Mutational analysis of a minibinder against a DUF3016 domain-containing protein

The target was a DUF3016 domain-containing protein from Pseudoalteromonadaceae.

Target sequence: MKIVKKMALAMVIALPAFAHAGEAKVKWHDFNDYRDVRPGNNSPKGAFHKNVAKSFEKHFNKLAEQLPDGYTFNVEVTELDLAGDVRFGTMNELRIIKPIYFPRIDLNYSITDKDGKVISEAKDVKLKDMGFMDRMKMGRDEAYYYDKRLISDWFEDELLPSLNLGE

Starting sequence of the 87-residue minibinder: GDEEKSKKAIIELQKLANKMTDEKQLKARMIFRKYAKKLGVPDDNIRAGIKVLNNLFAGKAEEVLEKNAGQLPLNLVLKKIFEKVLQ

Computed backbone of the complex, before any changes:
């Protein structure tokens, strides 16, 4: 068991009122065409898809806050396979999380600067975390944790370091 | 006291932030996030720190002062990061 060092940084008491950072714009395909965004029998499909879109858009915007003000993270989600799988034929069709049901997200993206100039882009970015259950969850539990972590890892460890904004 | 030192540190941070290009601002955010993650800082607190940085880069030190005047350790960490990036 590893002992995690206690945080040395002071807590920020309140969030600023203004948005002074980049933002994300997300283009979705028809959710029925994605590999796995099924709700099971506890939620109407349309309401579930709307909630998934809202939740992931919030997450993409959270990541985009790391970009300079006026920049846009443009994302087209071309495939979505939520961690887990919904089992049919049971009384409770719940999403079951097992190592074989790893999260997958395919996307096209571009980052545009304050003038709308494309400064970074790629098509057919394929993200998956086949070892997603080999790591402990960190922080607070939230909806679509593994799927959001997959996006965050890629954005923060690969995309952001690859940017060269120039002078 | 600590509040007066924190206010002075925020003013100094604003002066440093005013010297930063978009590239340097991005680098400062990445250094802060990597450092905070290494220390095990919760994601919500890291995001709050990013918002402090964003206000400083927007020239809004006054909003930072009003909301964060007890956060001396954060201000000192940010000062070190800014000085490193501006080298």
């Amino acid at each position: 068991m590893k002992i995690v060092k206690k945080m040395a940084l002071a807590m920020v008491i309140a969030l600023p009122a203004f948005a002074h950072a980049g933002e994300a714009k997300v283009k979705w395909h028809d959710f029925n065409d994605y590999r796995d965004v099924r709700p099971g029998n506890n939620s109407p499909k349309g309401a579930f898809h709307k909630n998934v879109a809202k939740s992931f858009e919030k997450h993409f915007n959270k990541l985009a806050e790391q970009l300079p003000d006026g920049y846009t993270f443009n994302v087209e989600v071309t495939e979505l396979d939520l961690a887990g799988d919904v089992r049919f034929g049971t009384m409770n069709e719940l999403r079951i999380i097992k190592p074989i049901y790893f999260p997958r997200i395919d996307l096209n993206y571009s980052i545009t600067d304050k003038d709308g100039k494309v400064i970074s882009e790629a098509k057919d970015v394929k993200l998956k975390d086949m070892g997603f259950m080999d790591r402990m969850k960190m922080g607070r539990d939230e909806a679509y944790y593994y799927d959001k972590r997959l996006i965050s890892d890629w954005f923060e460890d690969e995309l952001l370091p690859s940017l060269n904004l120039g002078e | 006291g600590d509040e007066e030192k924190s206010k002075k540190a925020i003013i100094e941070l604003q002066k440093l932030a005013n010297k930063m290009t978009d590239e340097k601002q991005l680098k400062a955010r990445m250094i802060f996030r990597k450092y905070a993650k290494k220390l095990g800082v919760p994601d919500d607190n890291i995001r709050a720190g990013i918002k402090v940085l964003n206000n400083l880069f927007a020239g809004k030190a006054e909003e930072v002062l009003e909301k964060n005047a007890g956060q001396l350790p954060l201000n000192l960490v940010l000062k070190k990061i800014f000085e490193k990036v501006l080298q």

All structures were predicted, and all binding outcomes were computed from their interfaces rather than measured.

The first candidate, K37E in helix 2 of the binder, was predicted to improve binding. The mutation replaced a salt bridge to target E156 with two neighbouring negative charges, so the local chemistry did not explain the gain. Elsewhere, binder D43 formed a salt bridge with target K62, binder N45 hydrogen-bonded to the backbone of target M11, and binder A48 met target I13. These additions may have outweighed the repulsion. The candidate became the parent sequence.

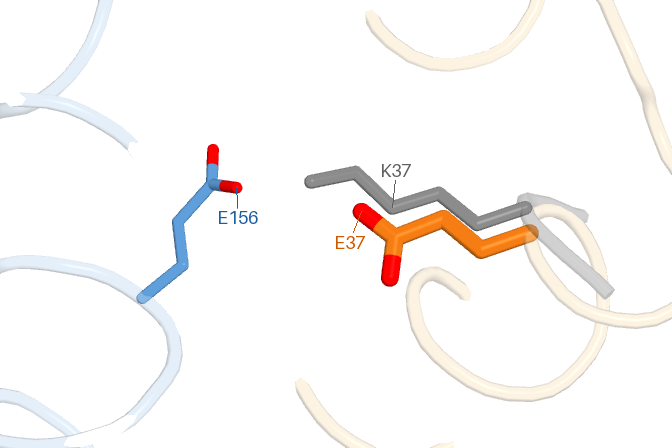
Binder K37E beside target E156, with the old side chain in gray, the new one in orange and the target residue in blue. These views use one predicted model apiece and draw its polar contacts as dashes; the text counts only contacts that most of the models share.

A48S, in helix 3, was predicted to be tolerated, with no clear gain. Alanine had rested against target I13 and L15, whereas the more polar serine kept only I13. Contacts from binder L39, K51 and Q71 to target K6, P16 and V12, respectively, also disappeared, suggesting that they contributed little. The parent sequence was retained.

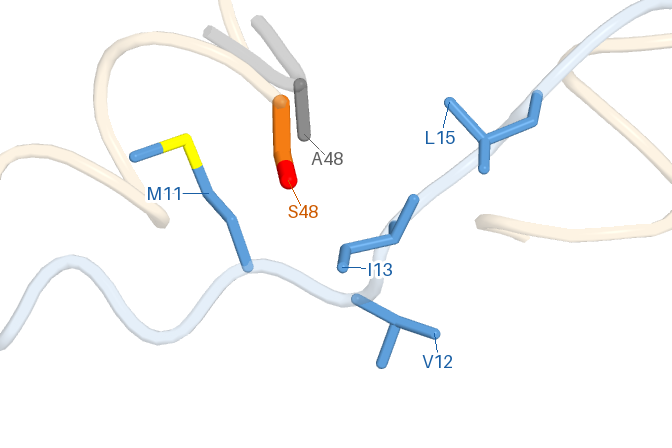
Binder A48S with target M11, V12, I13 and L15.

D22G, at the start of helix 2, was predicted to impair binding severely. The aspartate had lain against target P68, hydrogen-bonded to target Y71 and formed a salt bridge with target K114. With glycine, the binder adopted a different pose, in which this residue made only a backbone hydrogen bond to target N164. The acidic side chain probably helped to fix the helix in place, and it was kept.

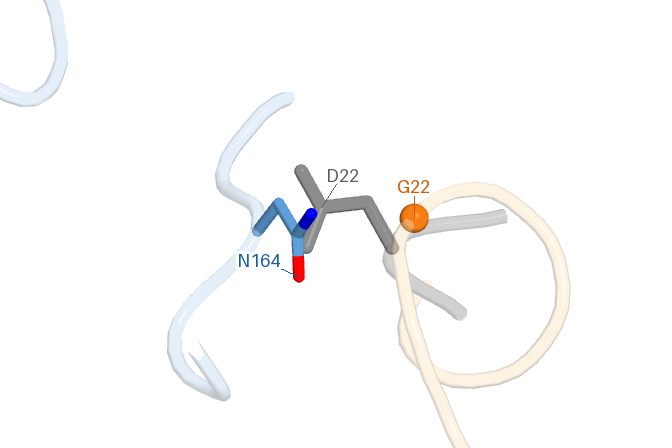
Binder D22G near target N164, with the old binder superimposed on the new pose.

The helix 2 mutation R33Y was predicted to be highly damaging and was discarded. Arginine had made a hydrogen bond to target Q66 and both packing and ionic contacts with target E156. The tyrosine variant could not be placed reliably on the target. A rigid, neutral ring presumably could not reproduce the reach and positive charge of arginine.

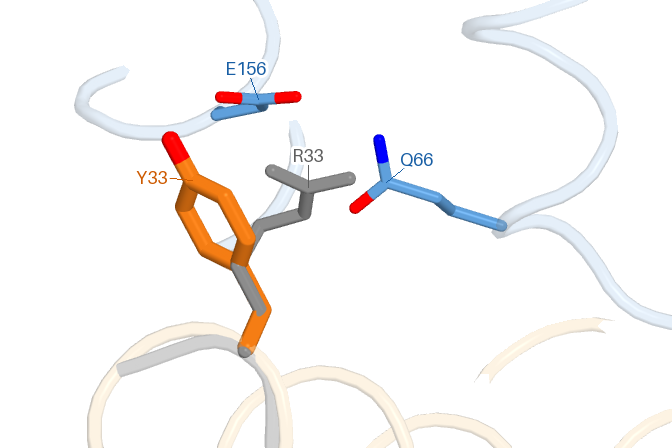
Binder R33Y overlaid on the earlier design's pose, with target Q66 and E156.

E23A, also in helix 2, was predicted to be advantageous. Glutamate had only grazed the target's C-terminal residues, N164 to E167, while alanine settled against target L165, and binder D22 gained packing with target Y71. Removing a negative charge near target E167 may have let this end of the helix sit more snugly. The gain came despite lost contacts from binder Y35, L39 and N45 to the target's N-terminal segment. The parent sequence now carried E23A/K37E.

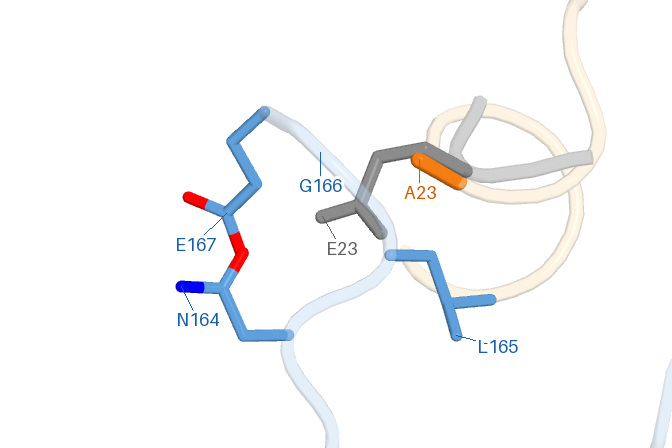
Binder E23A with target N164, L165, G166 and E167.

R33Y was tried again on this new background and was predicted to impair binding greatly. Here the arginine had formed salt bridges with target E156 and D157 and a hydrogen bond to the E156 backbone. Tyrosine again left the complex without a dependable model, consistent with a need for positive charge at this acidic patch. R33 stayed in place.

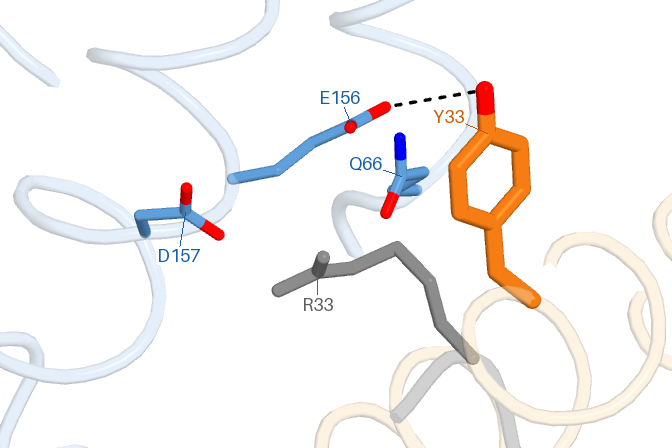
Binder R33Y with target Q66, E156 and D157.

The reversion E37K was predicted to leave binding essentially unchanged. Lysine restored the salt bridge to target E156, and binder L39 regained contact with target K6. However, the bridge between binder D43 and target K62 was lost, and binder K80 approached the like-charged target K5. These effects may have cancelled, and position 37 showed no consistent charge preference. The parent sequence kept E37.

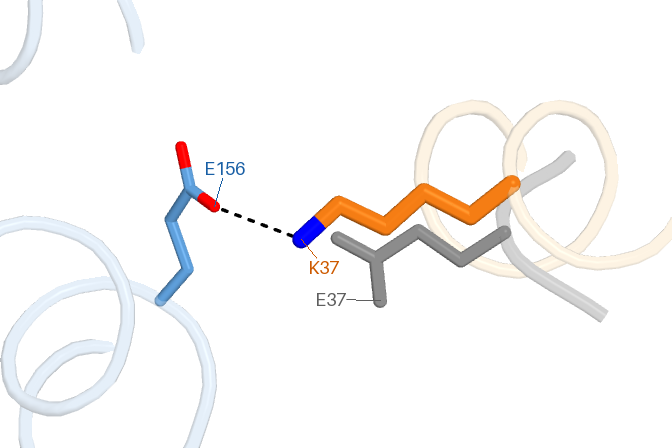
Binder E37K beside target E156.

Severe damage to binding was predicted for L26D in helix 2. Leucine had nestled against target L163 and L165, and no reliable arrangement of the two proteins emerged with aspartate. The likely cause was the cost of stripping water from a charged group to set it against nonpolar side chains. The mutation was not carried forward.

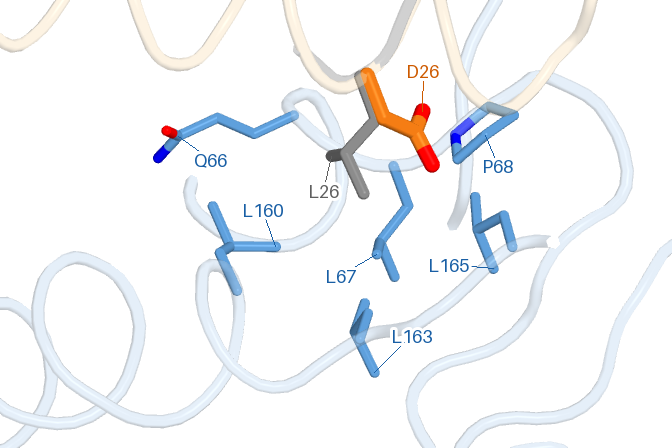
Binder L26D overlaid on the earlier design's pose, among target residues including P68, L160, L163 and L165.

D22P was predicted to be strongly damaging. Proline preserved the contact with target P68 but gave up the interactions with target Y71 and the salt bridge to target K114. Together with the glycine result, this suggested that position 22 depended on the polar interactions of its carboxylate, and that touching P68 was not enough. Aspartate was again retained.

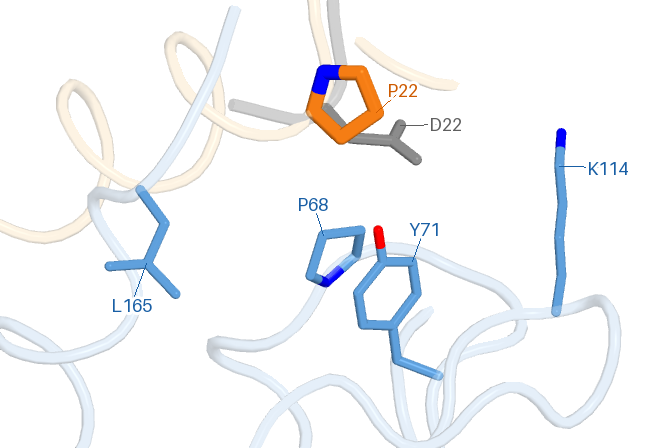
Binder D22P with target P68, Y71, K114 and L165.

In helix 3, N54R was predicted to impair binding by a wide margin and was rejected. Asparagine had sat against target H20 and hydrogen-bonded to the backbone of target E65. The placement of the arginine variant was too uncertain to assign contacts. A short amide can reach a backbone at close range, and the much longer, charged side chain may not have fitted the same space.

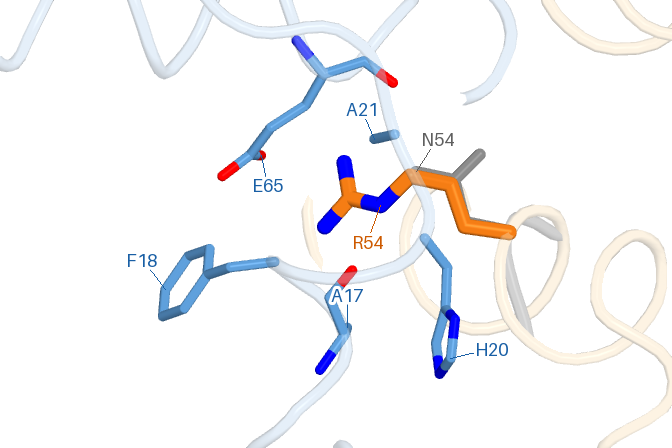
Binder N54R overlaid on the earlier design's pose, with target A17, F18, H20, A21 and E65.

V41Q, in the loop between helices 2 and 3, was predicted to be tolerated. Glutamine maintained valine's contact with target L9 and added a hydrogen bond to its backbone, while binder L39 also reached that residue. The extra bond brought no evident benefit, perhaps because it merely replaced one to water. The parent sequence did not change.

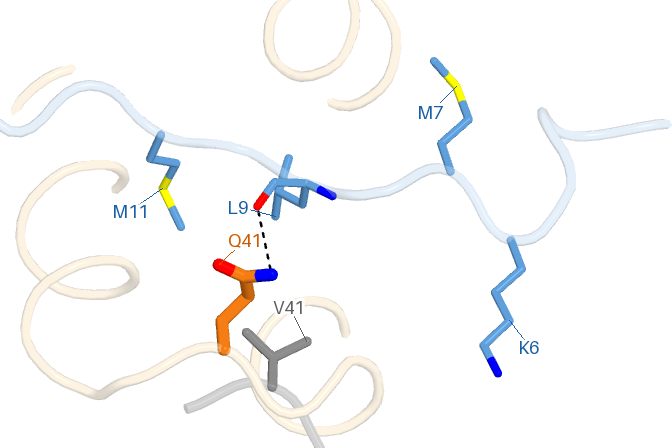
Binder V41Q with target K6, M7, L9 and M11.

The candidate carrying R47K in helix 3 was predicted to have greatly impaired binding. Arginine had lain along target K62 while forming a salt bridge with target E65. Lysine remained next to the positively charged K62 without that compensating bridge, and binder D43 lost its own bridge to K62. Charge alone thus appeared insufficient, and the longer reach and broader head of arginine probably held this network together. R47 was kept.

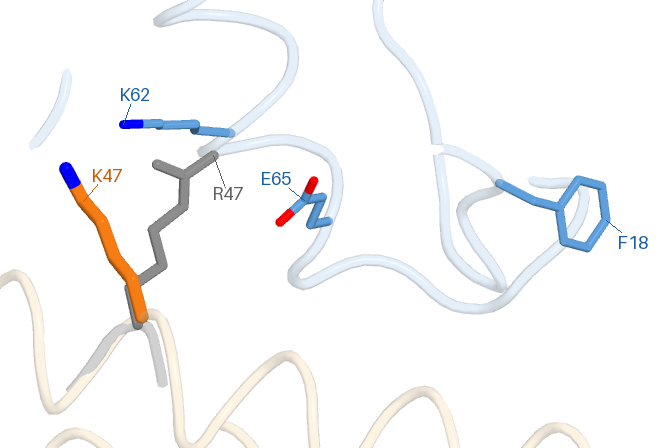
Binder R47K with target F18, K62 and E65.

N68S, in helix 4, was predicted to be neutral and was not adopted. Asparagine had only brushed target M11, V12 and I13, and serine made no persistent contact. Shortening a side chain at the margin of the interface apparently removed little of value.

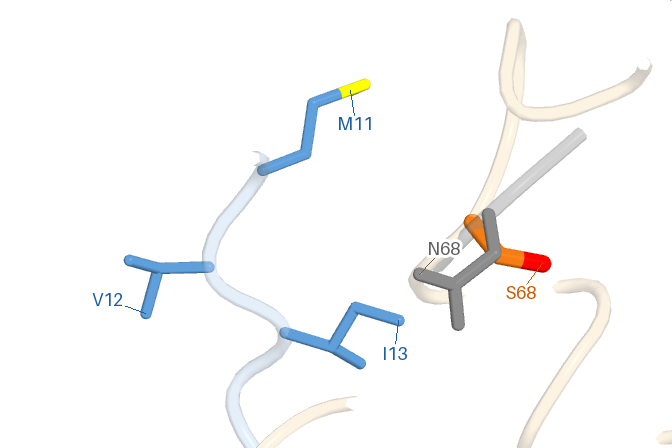
Binder N68S with target M11, V12 and I13.

The double mutation K51L/L53M in helix 3 was predicted to improve binding. Lysine 51 had contacted target F18, whereas leucine fitted against target L15, P16 and E65, and binder L39 gained a contact with target K5. Neither leucine nor methionine at position 53 engaged the target consistently. Better nonpolar packing at position 51 was a plausible explanation, but neither mutation was tested alone, so the gain belonged to the pair. Both joined E23A/K37E in the parent sequence.

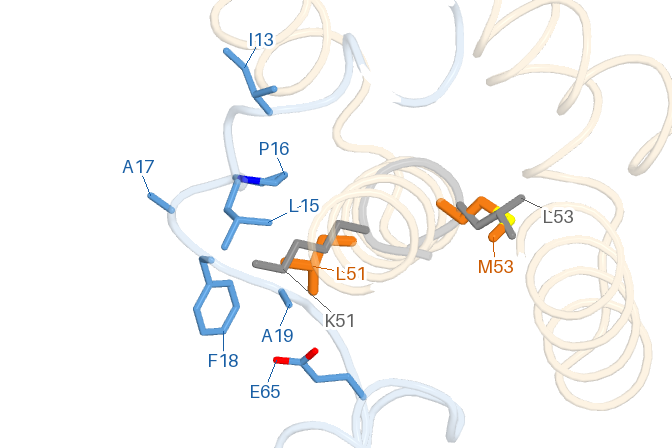
Binder K51L/L53M with target residues including L15, P16, F18 and E65.

R33M was predicted to be severely damaging and was set aside. In the parent sequence, arginine hydrogen-bonded to target Q66 and the backbone of target E156, and paired with the charges of E156 and D157. The methionine variant yielded no trustworthy binding mode. Because methionine is long and flexible yet fared poorly like tyrosine, the charged, hydrogen-bonding tip of arginine seemed to be the important feature.

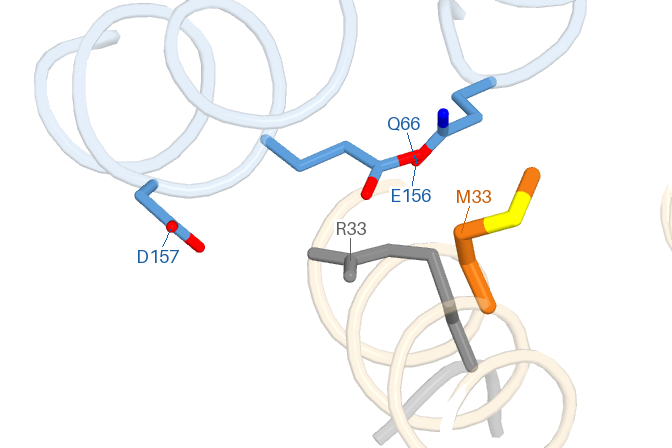
Binder R33M with target Q66, E156 and D157.

Little change in binding was predicted for P73S in helix 5. Proline had leaned on target A8, which serine scarcely reached. The hydrogen bond from binder R33 to target Q66 and the contact between binder Q71 and target V12 were also lost. This hinted that R33 mattered more for its acidic partners than for Q66. The parent sequence retained proline.

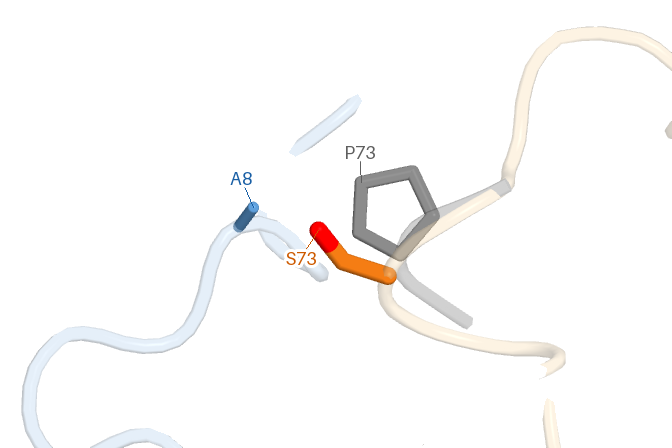
Binder P73S beside target A8.

A36G/A58L, spanning helices 2 and 3, was predicted to impair binding. Glycine removed a marginal contact with target L9, while leucine kept alanine's contact with target H20 and extended to target D69. Binder T21 and N55 gained contacts with target E167 and A19, respectively, but binder K60 lost target H20. Glycine may have destabilized its helix, or leucine may have crowded the area around H20, although the two effects could not be separated. Neither mutation was kept.

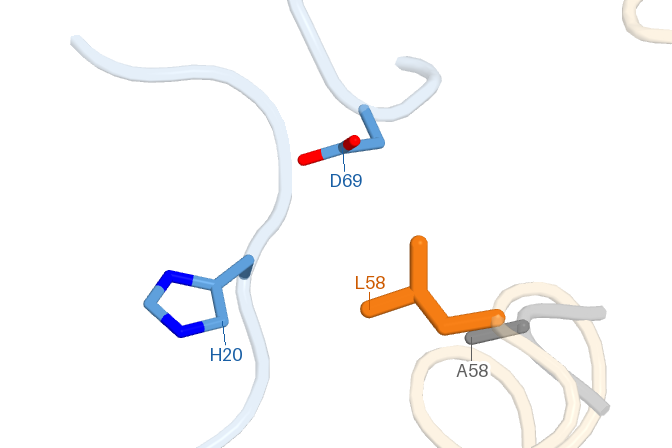
Binder A58L with target H20 and D69.

N68L was predicted to be tolerated without improving on the parent sequence. Asparagine had made only glancing contact with target A14, and leucine found no lasting partner. Binder N54 gained a contact with target H20, while binder Q71 lost one with target V12. As with serine, the result suggested that position 68 contributed little, and the mutation was not retained.

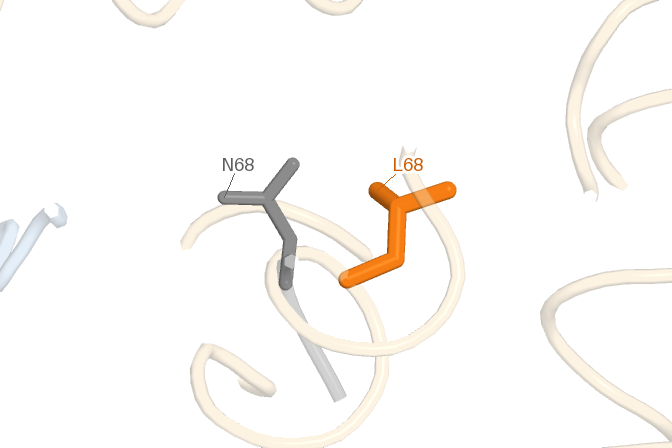
Binder N68L with the old binder superimposed on the new pose and no target residue near enough to be drawn.

The best design overall was therefore the K51L/L53M candidate, which carried E23A/K37E/K51L/L53M relative to the start. It was predicted to bind far better than the starting design, and its interface was modelled with confidence.

Final sequence: GDEEKSKKAIIELQKLANKMTDAKQLKARMIFRKYAEKLGVPDDNIRAGILVMNNLFAGKAEEVLEKNAGQLPLNLVLKKIFEKVLQ

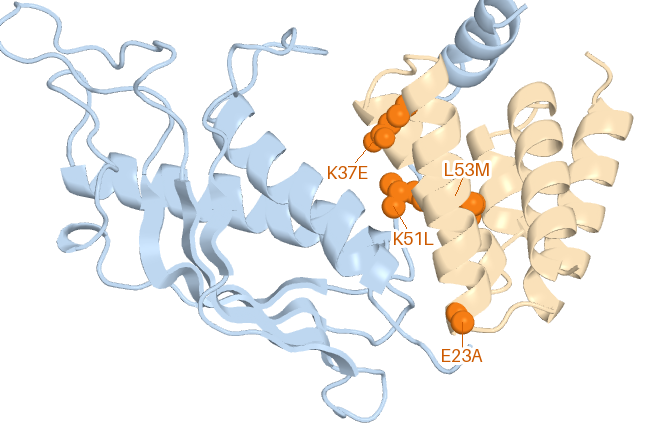
The final complex, with the target in pale blue, the binder in pale orange and the side chains that differ from the start as orange spheres.

Taken together, the predictions favored a binder that engaged this target mainly through helices 2 and 3. On helix 2, they favored aspartate at position 22 for target Y71 and K114, leucine at 26 for the nonpolar target L163 and L165, and arginine at 33 for the acidic target E156 and D157. A small, uncharged alanine was preferred to glutamate at 23, beside the target's C terminus. Binder M30 also covered target L160 and P161, although it was never varied. On helix 3, the predictions favored arginine at 47 for target E65 and a short amide at 54 for the backbone of the same residue. Leucine at 51, facing target L15 and P16, was favored in combination with methionine at 53.

The computed outcomes argued against removing the carboxylate at binder position 22, introducing one at 26, replacing R33 with a neutral residue, exchanging R47 for lysine, placing arginine at 54, or combining glycine at 36 with leucine at 58. Binder positions 41, 48, 68 and 73 accepted the mutations tried without benefit, and the advantage of glutamate at 37 depended on the background. Additional contacts did not by themselves signal better predicted binding. The favored designs preserved the specific polar anchors and paired the target's nonpolar surfaces with uncharged side chains.